Designing a minibinder for SH2 domain-containing protein 1A

The surface this binder covers on SH2 domain-containing protein 1A runs from an arginine-bearing helix across several strands to their flanking loops. One loop is rich in polar side chains, while others present alanine, proline and glycine. The binder, 78 residues long, lays two helices over this site. Every structure and outcome here is a prediction computed from a model, with nothing measured.

Target sequence: MEKVSVYHGNISREMGEKLLSDAGKDGSYLLRDSETMPGMYCLCVLHKNLVYTYRVHQTSTGSWTAEAAPGVTRRLFRKVQNLISAYEKPNQGIATHLQHPVERTVTKIV

Starting binder: MSEEERREIERAIEAHAGELQDALNPLLFFMRRELEATGSPRERARIVRRYRRAAREEAEEYLQSLEEALAEIVRAHQ

Co-folded model of the target and the binder:
Amino acid sequence: MEKVSVYHGNISREMGEKLLSDAGKDGSYLLRDSETMPGMYCLCVLHKNLVYTYRVHQTSTGSWTAEAAPGVTRRLFRKVQNLISAYEKPNQGIATHLQHPVERTVTKIV
Amino acid sequence: MSEEERREIERAIEAHAGELQDALNPLLFFMRRELEATGSPRERARIVRRYRRAAREEAEEYLQSLEEALAEIVRAHQ
Repeated sequence: MEKVSVYHGNISREMGEKLLSDAGKDGSYLLRDSETMPGMYCLCVLHKNLVYTYRVHQTSTGSWTAEAAPGVTRRLFRKVQNLISAYEKPNQGIATHLQHPVERTVTKIV
Repeated sequence: MSEEERREIERAIEAHAGELQDALNPLLFFMRRELEATGSPRERARIVRRYRRAAREEAEEYLQSLEEALAEIVRAHQ
């Protein structure tokens, strides 16, 4: 997770929404921790000015998966980066495909 | 109850309500799209039942998580 540039760690739900709103582009996305479920992550995607959040976790076998629509088989990925790459393609079962990464940045000293 | 306990309870409720909303929004988005894609009343009824079941399961998961969080808060302030 620390090597994933869009992973913002333990930011609040409200901060995640602010970061996406500030980016403002449809398909802007980030990952953050769940505030309520230990070991759960939130893939947050901006679409038509709403934030859609998909839970992501690592299975007991070490694969990564995202929650899917009812009746859709969950996909398993070896690394979270593979999961992100898969959802960058259109029509993969989320509100819109991942288009604009909102990356965690290190600000240089002013 | 103490002011600290009250604030922790309120924060837990707010966090769980927000994350339940986050779990429900994708379900409603996809339900709407599936309903728009079918012309059959029977198929629409089946879609609604499937999404109702999914939404109920989400609500139960978050309520159980909230119950556990609140129990821990109450125990910590005894």

Each candidate makes mutations in the baseline, the best binder so far, and is compared with it.

1. Binder E61, on the second helix, packs against target M37 and forms a salt bridge with target R55. What does E61A do? It is predicted to be harmless, and the baseline stays. Alanine makes no lasting contact, so the glutamate's interactions appear dispensable.

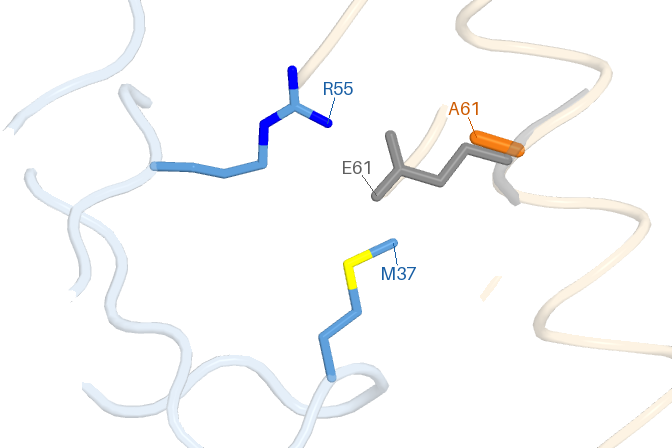
E61A beside target M37 and R55, with the old side chain gray, the new one orange and target residues blue. Dashes in these pictures mark polar contacts in a single prediction; some don't hold up in repeat predictions, and the text doesn't count them.

2. On the first helix, binder E19 pairs with target R32 and hydrogen-bonds to the target's S34–T36 loop; on the second, Y62 rests on target M37. How does E19Y/Y62M fare? The pair is predicted to be harmful. Y19 reaches target M37 and R55 instead of its former partners, and M62 has no steady contact. Either loss could be responsible.

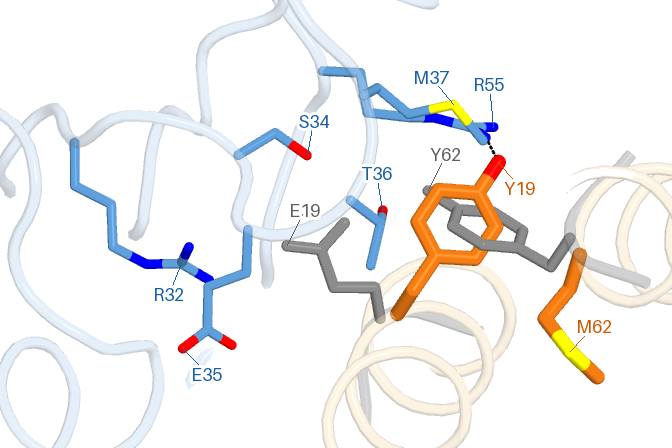
E19Y/Y62M with target R32, S34, E35, T36, M37 and R55.

3. What if E19N alone alters that link to target R32 and the polar loop? This is predicted to be very harmful, and no reliable binding arrangement emerges. Asparagine is shorter and uncharged, so it probably cannot reproduce the glutamate's network.

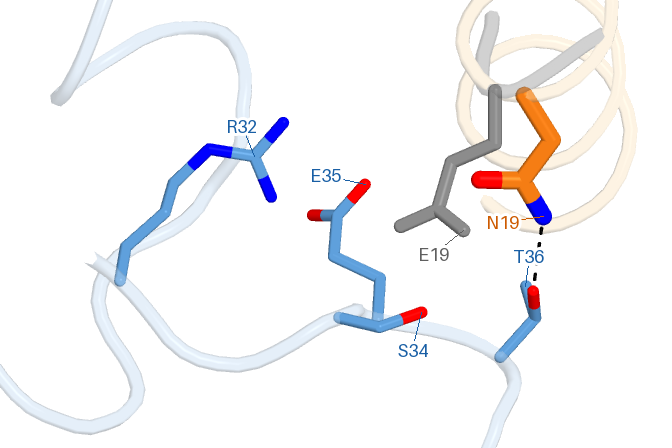
E19N with target R32, S34, E35 and T36.

4. Binder Q21 grazes target R13, while D22 forms salt bridges with target R13 and R32 and packs against T53. What comes of Q21A/D22Y? The candidate is predicted to be harmful. A21 makes no steady contact; Y22 lies against target R13, V51 and T53 and hydrogen-bonds to E17. The salt bridges are gone, as is binder G18's backbone bond to target R13, and the new packing seemingly fails to compensate.

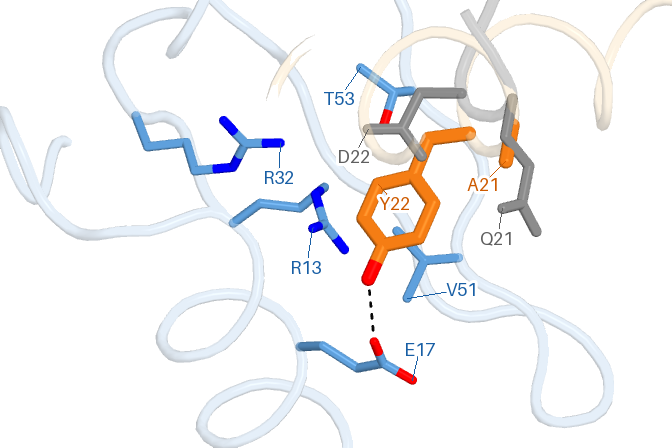
Q21A/D22Y with target R13, E17, R32, V51 and T53.

5. In the second helix, binder Y51 leans on target P70, and E58 pairs with target R55 close to E67. What is the effect of Y51K/E58K? It is predicted to be severely harmful, leaving no trustworthy model of the complex. Losing a ring against proline or placing positive charge near target R55 might each contribute.

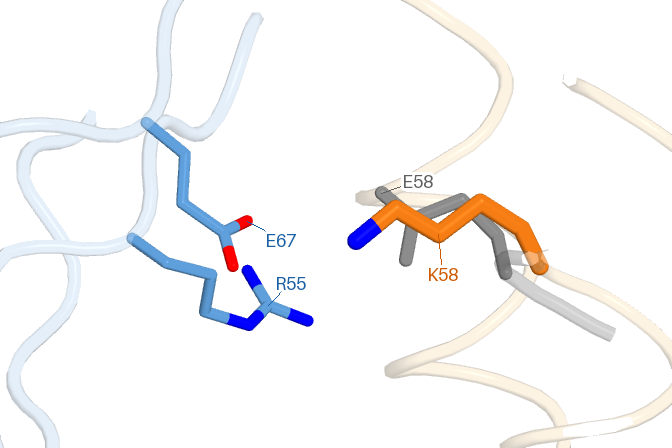
E58K with target R55 and E67.

6. E19R/E58L replaces the binder glutamates that pair with target R32 and R55, respectively. How does it compare? This mutation pair is predicted to be very harmful, with no dependable placement of the binder. Arginine at 19 would plausibly repel target R32, though the leucine's share is unknown.

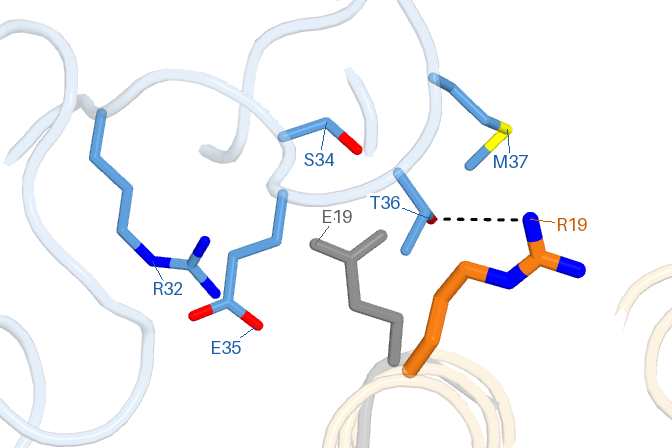
E19R with target R32, S34, E35, T36 and M37.

7. Binder F30, on the first helix, touches target A69 and G93. What happens with F30W? It is predicted to be strongly helpful and becomes the baseline. Tryptophan packs against target Y54, E67, A68 and A69 and hydrogen-bonds to the G93 backbone. The larger ring likely fills this space more completely, and its NH offers a donor that phenylalanine lacks.

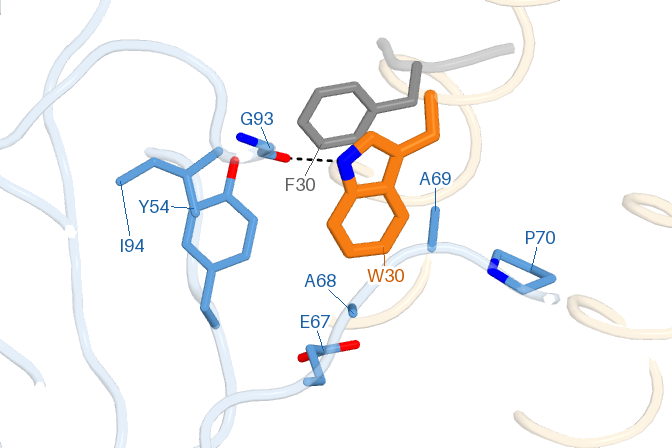
F30W with target Y54, E67, A68, A69, P70, G93 and I94.

8. Binder N25 only brushes target V51 and Y52, and P26 sits against target Y54. Where does N25R/P26N lead? The pair is predicted to be helpful, and both mutations join the baseline. R25 packs on target Y52 and bonds to the V51 backbone, despite lying near positive R13. N26 keeps the contact with target Y54 and adds hydrogen bonds to the T53 backbone and E67, although binder D22 loses its bridge to target R32. Bonding along the strand may explain the gain, as may removing a proline from a helix; neither mutation is tested alone.

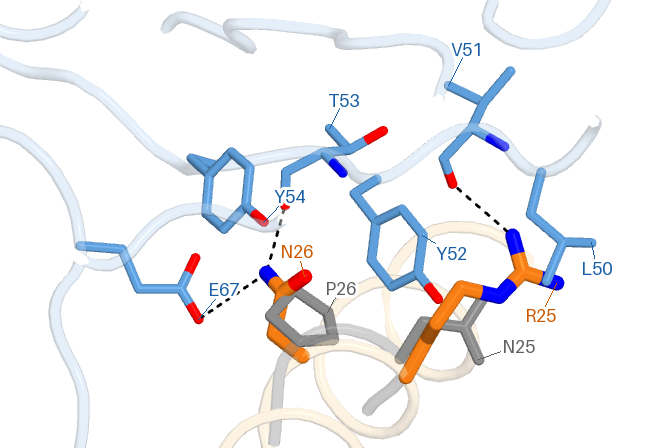
N25R/P26N with target L50, V51, Y52, T53, Y54 and E67.

9. Binder W30 spans target Y54 and E67–A69 and bonds to G93, whereas R50 scarcely reaches target P70. What does W30I/R50K bring? It is predicted to be harmful. I30 retains only target A69, and K50 remains marginal. The lost ring and its hydrogen bond are the likelier cause.

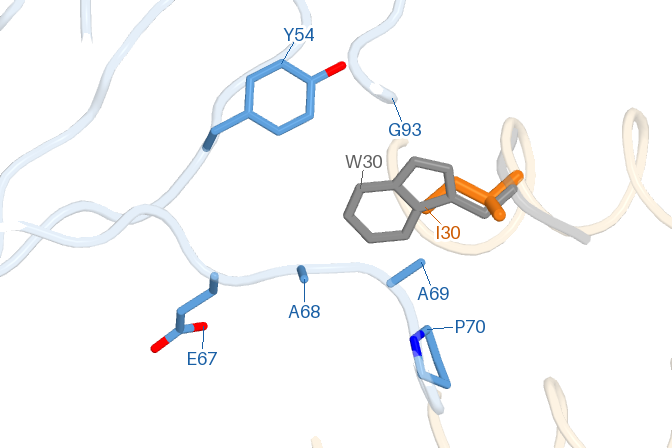
W30I with target Y54, E67, A68, A69, P70 and G93.

10. Binder A15 touches target E35. In this baseline, E19 bonds to target S34, T36 and the loop backbone, without the earlier R32 bridge. How does A15V/E19N turn out? The combination is predicted to be harmful. V15 still meets target E35, but N19 holds only T36. Given candidate 3, the thinner network at 19 is the main suspect.

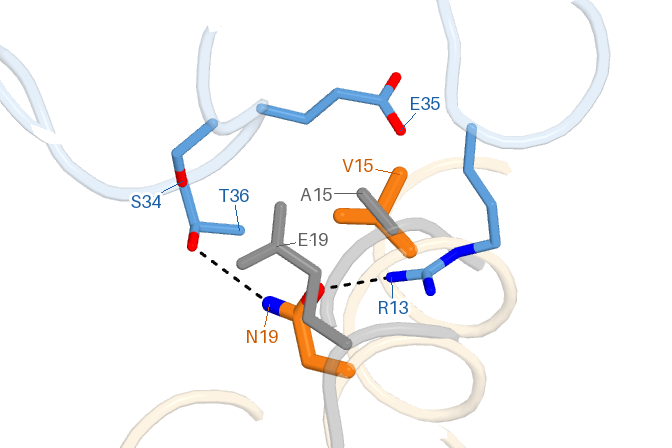
A15V/E19N with target R13, S34, E35 and T36.

11. Binder L27 packs against target P70, and R33 skims target G93 and I94. What follows from L27E/R33Y? The change is predicted to be highly harmful. E27 hardly meets the proline, Y33 finds no stable partner, and binder N26 loses its bond to target E67. A carboxylate probably suits this nonpolar spot poorly, but the two mutations cannot be separated.

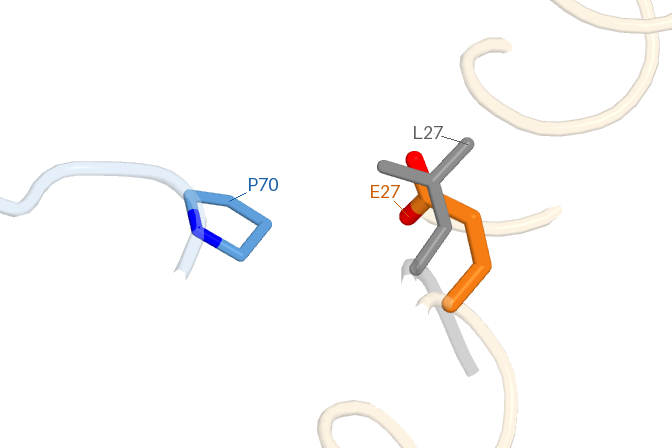
L27E with target P70.

12. Binder H16 rests on target T36, while D22 pairs with target R13 and packs against T53. What is the verdict on H16W/D22R? It is predicted to be very harmful, and the binder shifts position. W16 keeps target T36; R22 forms a salt bridge with target E67 but lies close to positive R55. Binder G18 and E19 both lose hydrogen bonds, suggesting that the charge reversal unsettles this stretch of helix.

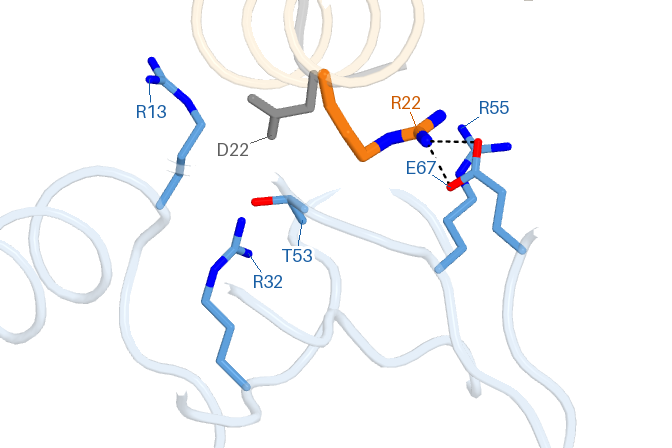
D22R with target R13, R32, T53, R55 and E67.

13. With H16 retained, what does D22R do in place of the aspartate facing target R13 and T53? On its own it is predicted to be very harmful too. R22 merely grazes target T53, and binder G18 and E19 again lose bonds. This mutation thus suffices for a large loss, probably because a long, positive side chain is unwelcome among the target's arginines.

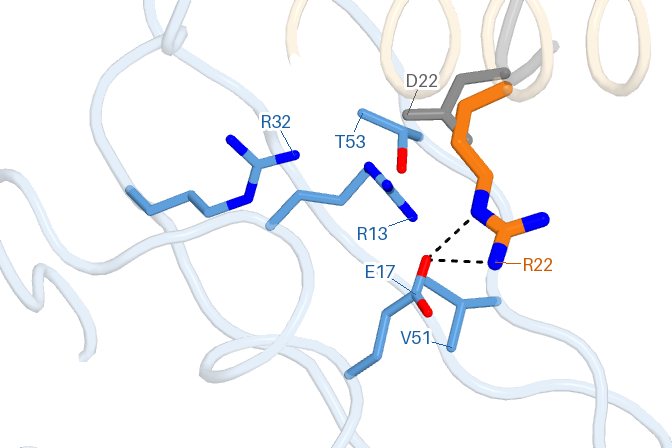
D22R with target R13, E17, R32, V51 and T53.

14. E19Q puts an amide of the same length where the binder's glutamate bonds to the target's S34–T36 loop. What results? The swap is predicted to be harmful. Q19 bonds only to target T36. Length alone therefore seems insufficient: the loop's hydroxyl and backbone donors apparently prefer a carboxylate, even with negative target E35 nearby.

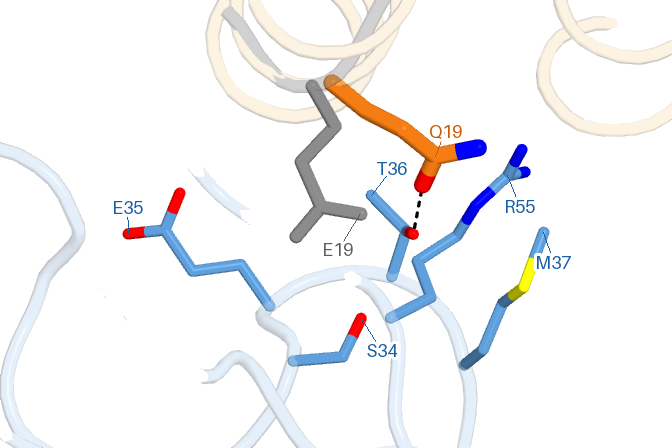
E19Q with target S34, E35, T36, M37 and R55.

15. Binder A15 contacts target E35, and E58 pairs with target R55 near the like-charged E67. How does A15V/E58Y perform? It is predicted to be harmless, with no clear gain, so it is not carried forward. V15 touches target E35 and T36, while Y58 packs against and bonds to target E67. Binder E61 regains a bridge to target R55, which may offset the one removed.

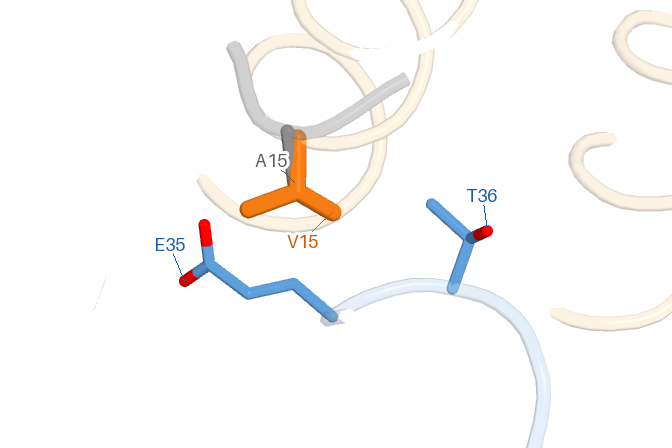
A15V with target E35 and T36.

16. Binder D22 engages target R13 and T53, and Y62 packs on target M37 and bonds to R55. What does D22W/Y62K yield? This candidate is predicted to be harmful. W22 lies against target C42, T53 and R55, and K62 bonds to target T36. As with the other replacements at 22, the aspartate's salt bridge and binder G18's bond to target R13 vanish, which may matter more than added bulk; Y62K could also contribute.

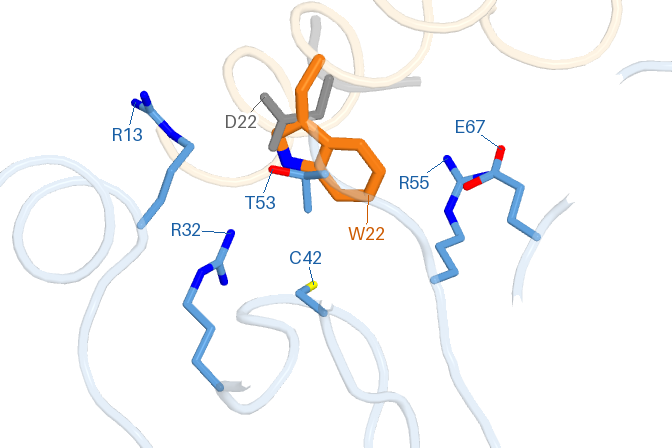
D22W with target R13, R32, C42, T53, R55 and E67.

The best design overall is candidate 8, which combines N25R/P26N with F30W and is predicted to be a large improvement on the start.

Final binder: MSEEERREIERAIEAHAGELQDALRNLLFWMRRELEATGSPRERARIVRRYRRAAREEAEEYLQSLEEALAEIVRAHQ

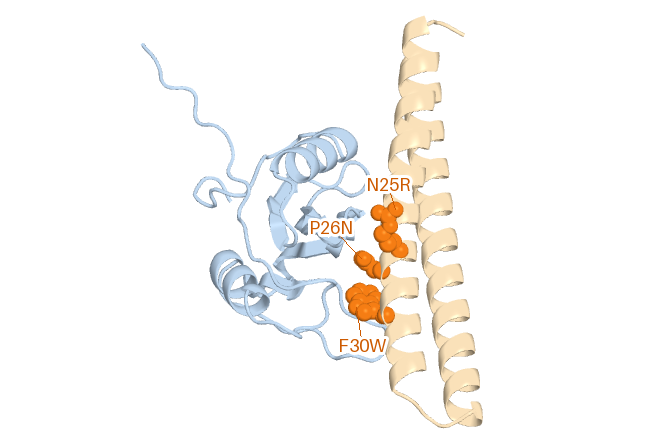
The whole final complex, with the target pale blue, the binder pale orange and side chains that differ from the start as orange spheres.

The predictions favor a binder whose first helix carries the interface, with acidic residues at one end of the site and a large aromatic at the other. They favor glutamate at binder position 19 for the target's S34–T36 loop, aspartate at 22 beside target R13, and tryptophan at 30, packed against target Y54 and E67–A69 and bonded to G93. Between them, binder R25 and N26 are favored as a pair for hydrogen bonding along the target's V51–Y54 strand.

Keeping binder L27 and Y51 against target P70 looks prudent, although that evidence comes from paired mutations. Binder position 61 tolerates alanine, and positions 15 and 58 accept valine and tyrosine together. The predictions argue against amides at 19 and arginine at 22 and, less directly, against bulky replacements at either position, a smaller side chain at 30 and new charges beside target P70.